The target, a cytoplasmic protein from Gammaproteobacteria: MTQIQELTYQLGQVNYEGHTFDCLPIHGEQEVLQVIVSELDAMPIFVTITDTQILCITYLCKQTEIQPKRIAELNKTMLELNVAMPLSSFAIVEDYYVVFGAMATSSSFNEVCKELITLASNAYDALEAIENYLV

The starting design, a 66-residue minibinder: MKRTRLSREEQLIGFAYFLFEVKYGQKNFEKFLQRYDNLSPEEKAEIQEKIEKLAKELIEEYEKAR

Predicted starting complex, target first:
């Protein structure tokens, strides 16, 4: 049983701090888990595991959705907000703005649960924060 | 509370790019200044084909699983 398969099973069995997790394994060459946190279901989290890290990411918007003249302002604001954001960070992957979290592969299950709930909550806050920058 | 305007397909395409970055060699932080732009056009085309194949696979498997 792979670590993603173990995580999928464990997440499906728990209520953590009042949240349940809807897990959808995406079976391919690379194992991917889609996690939807209850009450925070607008922002699915995609999870993969490497030799060194558990990586969690949720997608906010594309750069093309941002007012062109304010892109530099938004990028600076996101960098500034990262120091206050718990357990995850704003990032850019290609032309997507995301909220991204990473932890060691040795992280405990409870640490993974806390990361996922916190990342989903941060994503909701992130959408509110970027709203005024959208075209 | 707002939600993303991105479709699930767009999100999975984005995740294919992310998975490629993890596998391509983003494991060494000291090399973060090395850029995709330094690759030959042939190398870039090969990489793009792999990403598109991965994105298609993710979308197909998502649709089977949902």
């Amino acid at each position: 049983m792979t670590q993603i398969q173990e995580l999928t099973y464990q997440l499906g069995q728990v209520n953590y701090e009042g949240h349940t997790f809807d897990c959808l394994p995406i079976h391919g060459e690379q194992e991917v888990l889609q996690v939807i946190v209850s009450e925070l279901d607008a922002m699915p989290i995609f999870v993969t595991i490497t030799d060194t890290q558990i990586l969690c990411i949720t997608y906010l918007c594309k750069q093309t959705e941002i007012q062109p003249k304010r892109i530099a302002e938004l990028n600076k604001t996101m960098l500034e907000l990262n120091v206050a954001m718990p357990l995850s960070s704003f990032a850019i992957v290609e032309d997507y703005y995301v909220v991204f979290g990473a932890m060691a592969t040795s992280s405990s299950f409870n640490e993974v649960c806390k990361e996922l709930i916190t990342l989903a909550s941060n994503a909701y806050d992130a959408l509110e924060a970027i709203e005024n920058y959208l075209v | 509370m707002k939600r993303t305007r991105l479709s699930r397909e767009e999100q999975l395409i984005g995740f294919a790019y992310f998975l490629f970055e993890v596998k391509y060699g983003q494991k060494n932080f000291e090399k973060f200044l090395q850029r995709y732009d330094n690759l030959s056009p042939e190398e870039k085309a090969e990489i793009q084909e792999k990403i598109e194949k991965l994105a298609k696979e993710l979308i197909e498997e998502y649709e089977k699983a949902r």

The site centres on target strands that present a largely hydrophobic surface, including Val32, Phe46, Leu55, Ile57 and Tyr59. The binder's first helix lies across them, while its third helix reaches the target's Leu24, Ile26 and the loop beginning at His27. All structures and binding outcomes here are computed predictions, and none has been measured.

## Candidate 1: Glu61Gln

Binder Glu61, in the third helix, rests against target Ile26 and His27, and glutamine removes its charge while keeping its size. The prediction is about the same. Gln61 touches both residues, suggesting that they do not need a charged partner. Binder Glu57 loses its contact with target Gly28 and its hydrogen bond to target Glu29, at no evident cost.

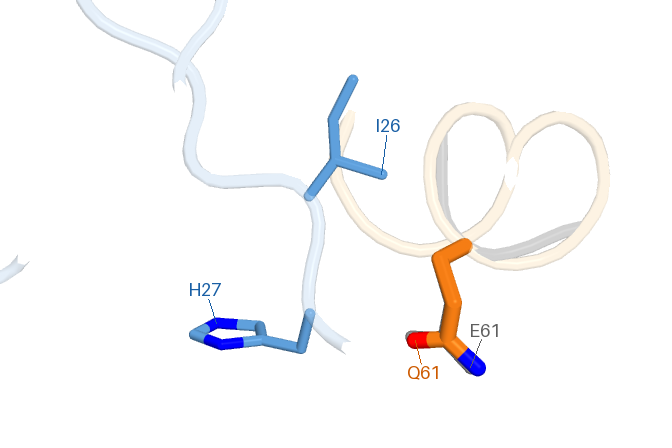
Glu61Gln beside target Ile26 and His27, with the old side chain gray, the new one orange and target residues blue. The close-ups each come from a single predicted structure, whose polar contacts are dashed; a bond that most other predictions lack is treated as absent in the text.

## Candidate 2: Tyr62Thr

Small, branched threonine replaces binder Tyr62, which lies against target Leu24 and Ile26. This candidate comes out behind in the prediction. The binder cannot be placed reliably, so its new contacts are unknown, but threonine is probably too short to cover this hydrophobic pair.

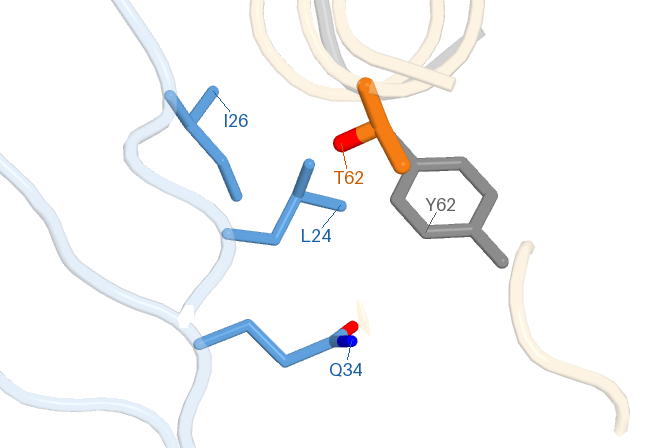
Tyr62Thr with target Leu24, Ile26 and Gln34.

## Candidate 3: Phe15Ala

In the first helix, binder Phe15 touches target Val32, Phe46, Thr48, Ile57 and Tyr59. Cutting it back to alanine brings a predicted loss. No dependable pose emerges, plausibly because a methyl group leaves the hydrophobic centre of the site underfilled.

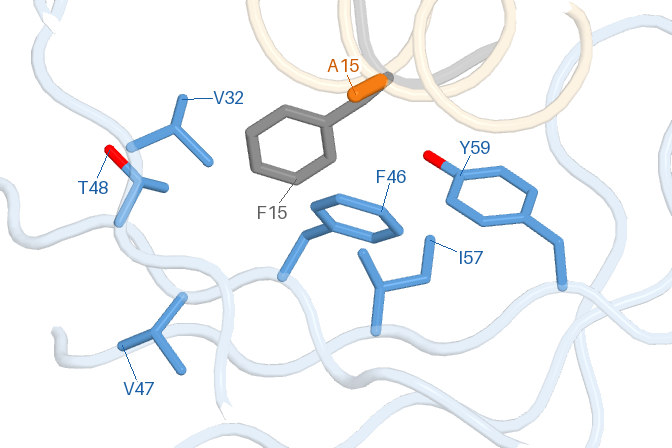
Phe15Ala among target Val32, Phe46, Thr48, Ile57 and Tyr59.

## Candidate 4: Glu57Lys

Binder Glu57, in the third helix, touches target Gly28 and hydrogen-bonds to the backbone of target Glu29, close to that residue's negative charge. Reversing the charge with lysine leaves the prediction level. Lys57 only grazes target His27, so relief from repulsion may offset the lost contacts, or both may matter little.

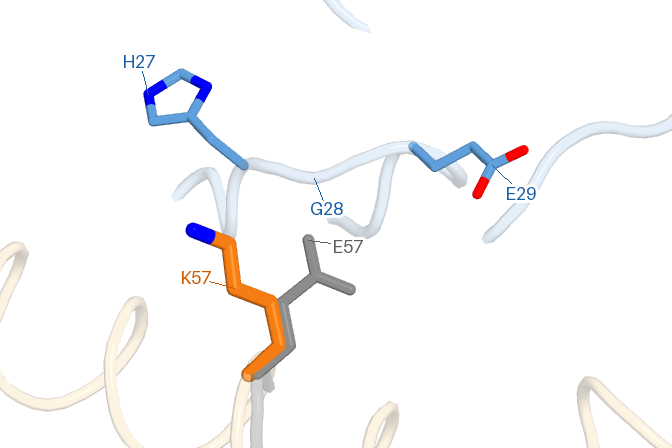
Glu57Lys beside target His27, Gly28 and Glu29.

## Candidate 5: Glu61Leu

Hydrophobic leucine takes the place of binder Glu61 next to target Ile26 and His27. The predicted result hardly moves. Leu61 retains only Ile26, binder Arg5 leaves target Glu65, and binder Glu57 loses its hold on the target loop. These peripheral contacts appear dispensable.

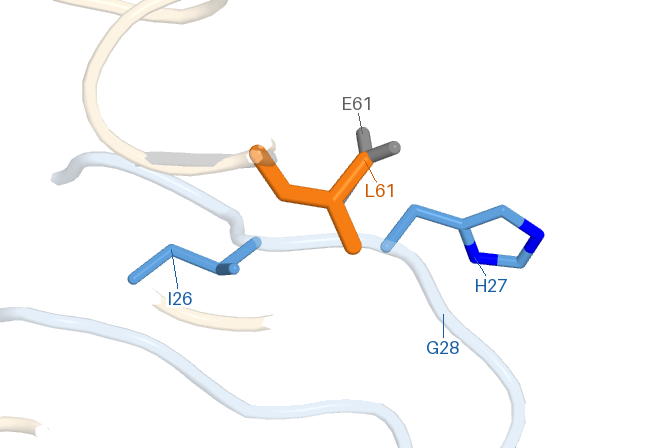
Glu61Leu with target Ile26, His27 and Gly28.

## Candidate 6: Leu12Met

Binder Leu12, which meets target Phe46 from the first helix, becomes methionine. The prediction puts this candidate behind, with its placement uncertain. Both side chains are hydrophobic, so leucine's branched shape may suit the aromatic ring better than a longer, more flexible chain does.

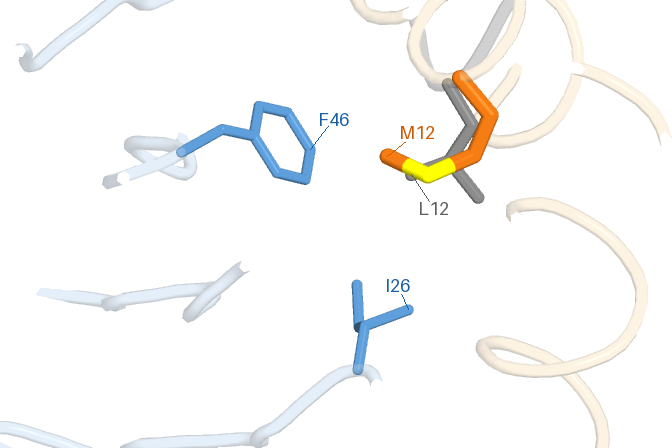
Leu12Met near target Ile26 and Phe46.

## Candidate 7: Tyr17Glu

Glutamate replaces binder Tyr17, a first-helix residue touching target Glu94. There is no clear predicted change. Glu17 still touches Glu94 and sits near the like charge of target Asp95, while binder Arg5 loses target Glu65. Water may screen the repulsion at this edge. The starting design remains the best design so far.

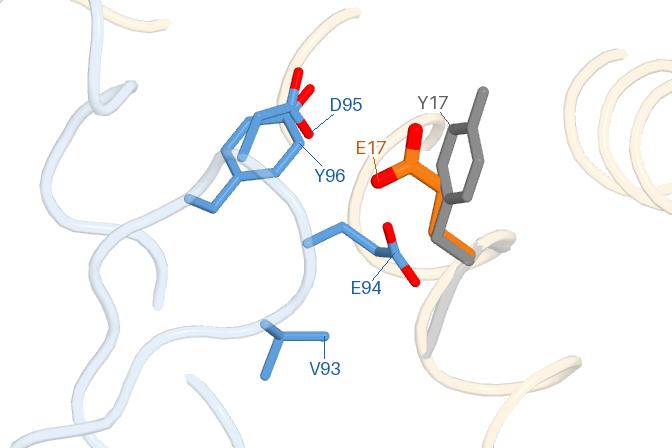
Tyr17Glu with target Val93, Glu94, Asp95 and Tyr96.

## Candidate 8: Asn28Asp

Asn28 sits in a binder loop with no lasting target contact, and aspartate gives it a negative charge. The result is a predicted gain, and the edit is carried forward. Asp28 does not engage the target either, so the contacts do not explain the improvement.

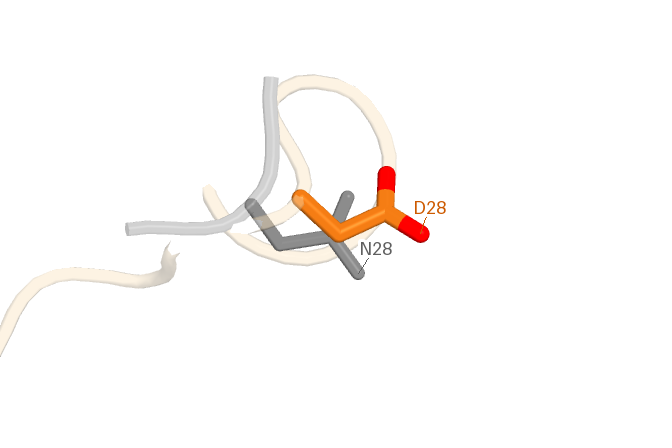
Asn28Asp, with no target residue close enough to draw.

## Candidate 9: Tyr62Thr

With Asp28 in place, threonine is tried again for binder Tyr62, the partner of target Leu24 and Ile26. It falls behind the best design so far in the prediction. The pose is again unresolved, which strengthens the inference that this patch needs a large side chain.

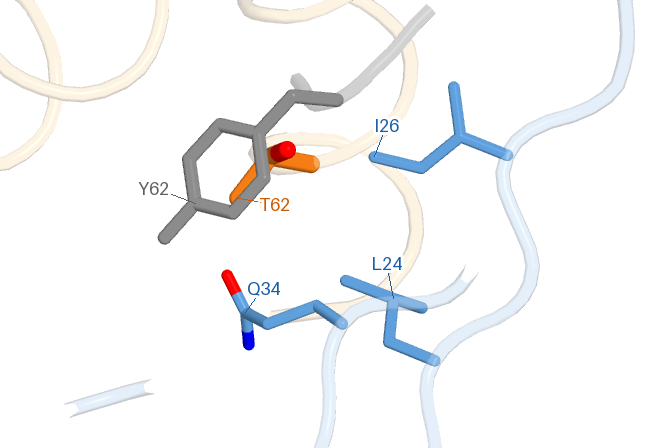
Tyr62Thr near target Leu24, Ile26 and Gln34.

## Candidate 10: Leu12Ala

Alanine removes most of the side chain with which binder Leu12 reaches target Phe46. The predicted loss is large, and no trustworthy pose remains. Read alongside the methionine result, this suggests that position 12 needs both hydrophobic bulk and a particular shape.

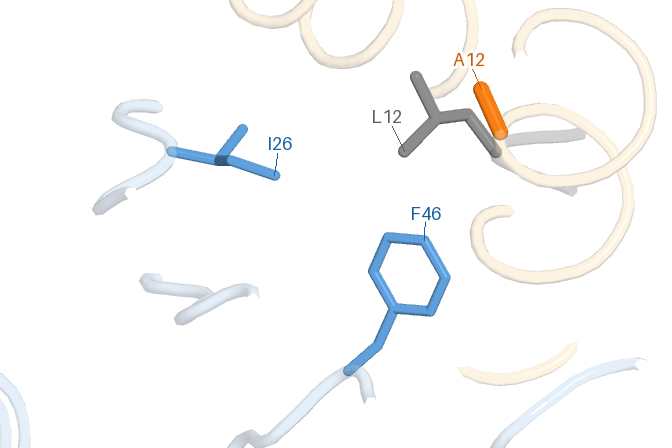
Leu12Ala with target Ile26 and Phe46.

## Candidate 11: Gly14Val

Binder Gly14, in the first helix, hydrogen-bonds through its backbone to target Tyr59. With valine here, the design comes out behind in the prediction.

Val14 touches target Tyr59, Val93 and Tyr96, binder Arg8 gains contact with target Phe46, and binder Lys23 bonds to target Gln30. However, the backbone bond from position 14 disappears, as does the one from binder Glu10 to target Tyr96. Binder Thr4 also leaves target Met43, and binder Glu21 nears the like charge of target Glu94. Valine's bulk probably shifts a helix that glycine allows to lie close, so added contacts need not mean a better fit.

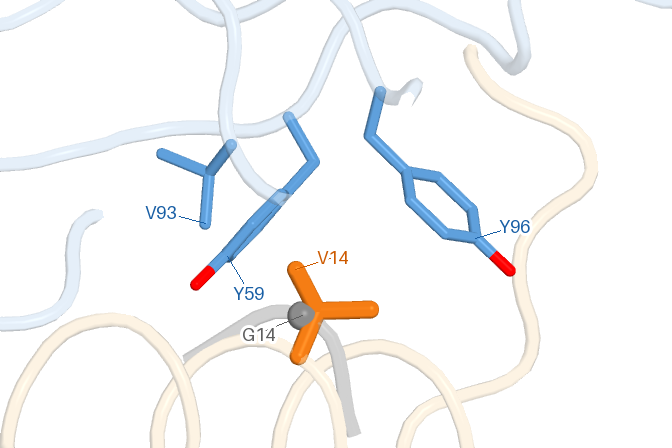
Gly14Val beside target Tyr59, Val93 and Tyr96.

## Candidate 12: Phe15Val

Valine replaces binder Phe15, whose ring spans target Val32, Phe46, Thr48, Ile57 and Tyr59. This candidate comes out ahead in the prediction and becomes the best design so far.

Val15 gives up Thr48 and Ile57 but keeps the others, along with the backbone hydrogen bond to Tyr59. Binder Leu19 now reaches target Val32 too. Unlike alanine, valine may be big enough to fill the space, while leaving its neighbours more room to settle than phenylalanine does.

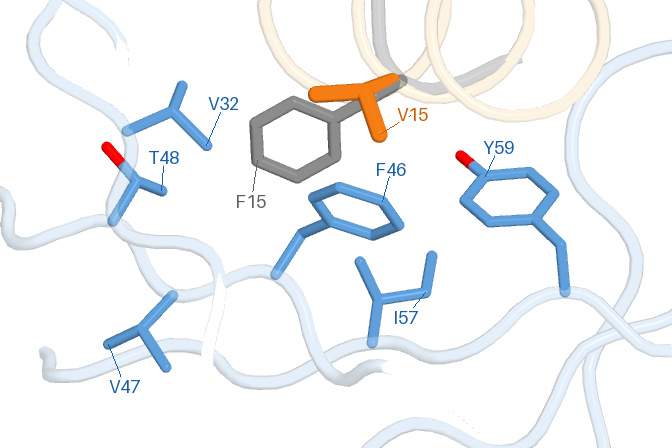
Phe15Val among target Val32, Phe46, Thr48, Ile57 and Tyr59.

## Candidate 13: Tyr36Asp

Tyr36, in the binder's second helix, makes no consistent contact with the target. Changing it to aspartate yields a predicted gain, and the edit is kept. Asp36 has no regular target partner either, so contacts offer no explanation, though an effect on the binder's fold or overall charge is possible.

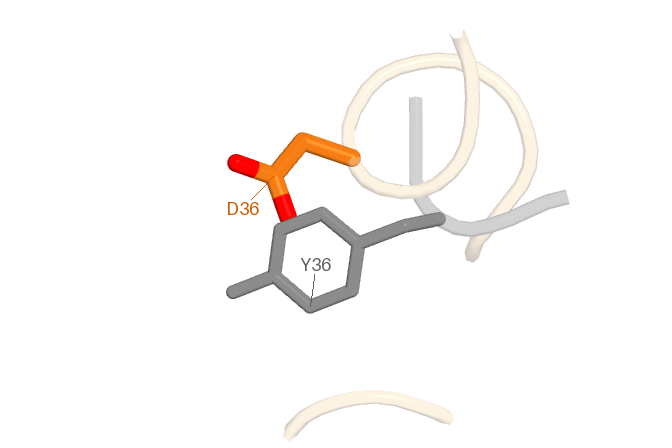
Tyr36Asp, with the old binder laid onto the new pose and no target residue near enough to draw.

## Candidate 14: Val15Ala

Binder Val15, nestled against target Val32, Phe46 and Tyr59, shrinks to alanine. A predicted loss follows. Ala15 keeps the backbone hydrogen bond to Tyr59 but none of the side-chain packing, which is the likely reason alanine trails both valine and phenylalanine.

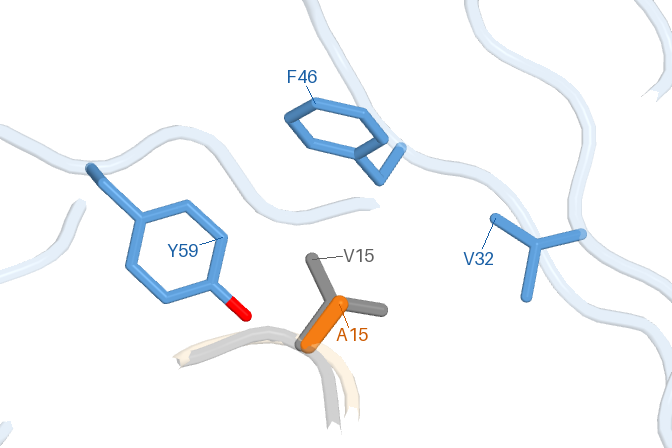
Val15Ala with target Val32, Phe46 and Tyr59.

## Candidate 15: Glu61Gln

Binder Glu61 still touches target Ile26 and His27 when glutamine is tried on the updated design. The two versions are roughly even in the prediction. Gln61 keeps only His27, whereas leucine kept only Ile26, so neither contact seems essential by itself.

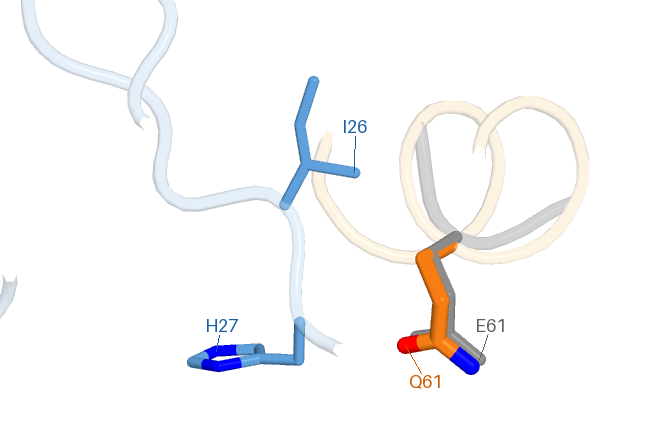
Glu61Gln next to target Ile26 and His27.

## Candidate 16: Glu57Asp

Aspartate shortens binder Glu57, which touches target Gly28 and bonds to the backbone of target Glu29 near its like charge. The prediction is essentially unchanged. Asp57 preserves both contacts without the close approach of charges, suggesting that the repulsion costs little.

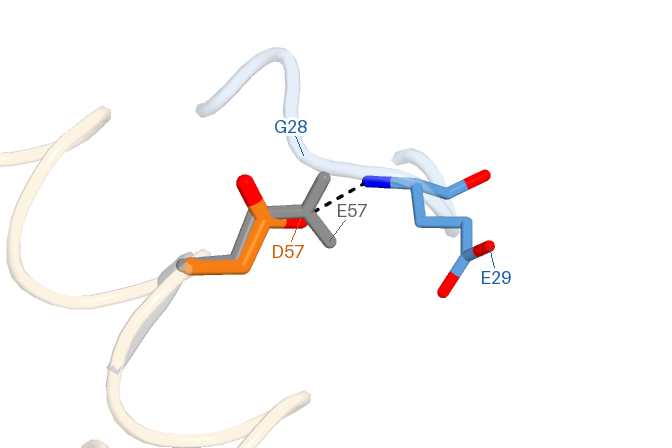
Glu57Asp beside target Gly28 and Glu29.

## Candidate 17: Leu39Tyr

Leu39, a binder loop residue with no persistent target contact, becomes the larger, aromatic tyrosine. The candidate finishes about level in the prediction and is not kept. Tyr39 likewise finds no stable partner on the target, consistent with a position outside the interface.

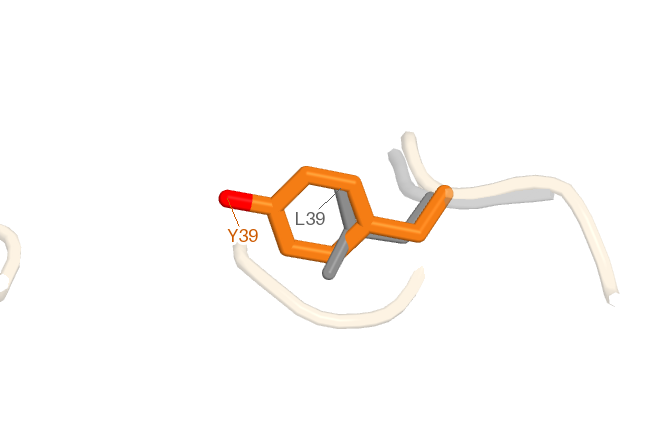
Leu39Tyr, with no target residue within drawing range.

## The final design and what the target favors

The best design overall carries Phe15Val, Asn28Asp and Tyr36Asp. It comes out far ahead of the start in the prediction, with a confidently modelled interface.

Its sequence: MKRTRLSREEQLIGVAYFLFEVKYGQKDFEKFLQRDDNLSPEEKAEIQEKIEKLAKELIEEYEKAR

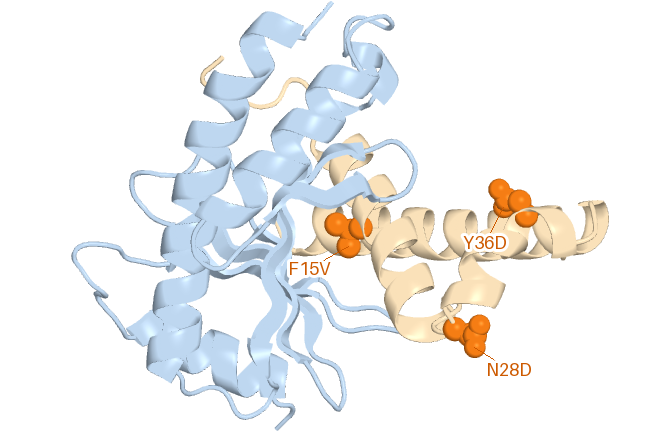
The final complex, with the target pale blue, the binder pale orange and side chains that differ from the start as orange spheres.

The predictions favor a first helix that fits closely against the target's hydrophobic strands. On the binder, that means leucine at 12 against target Phe46, glycine at 14 beside target Tyr59, and a medium-sized hydrophobic residue at 15, where valine does best of those tried. Binder Phe18, Leu19 and Val22 extend this face, though no edit tests them. In the third helix, the predictions favor keeping the large ring of Tyr62 over target Leu24 and Ile26.

Binder positions 17, 57 and 61 tolerate changes of charge without a predicted benefit, while aspartate is favored at 28 and 36 for reasons the contacts do not reveal. The binder edits to avoid, by these predictions, are alanine at 12 or 15, methionine at 12, threonine at 62 and the added bulk of valine at 14.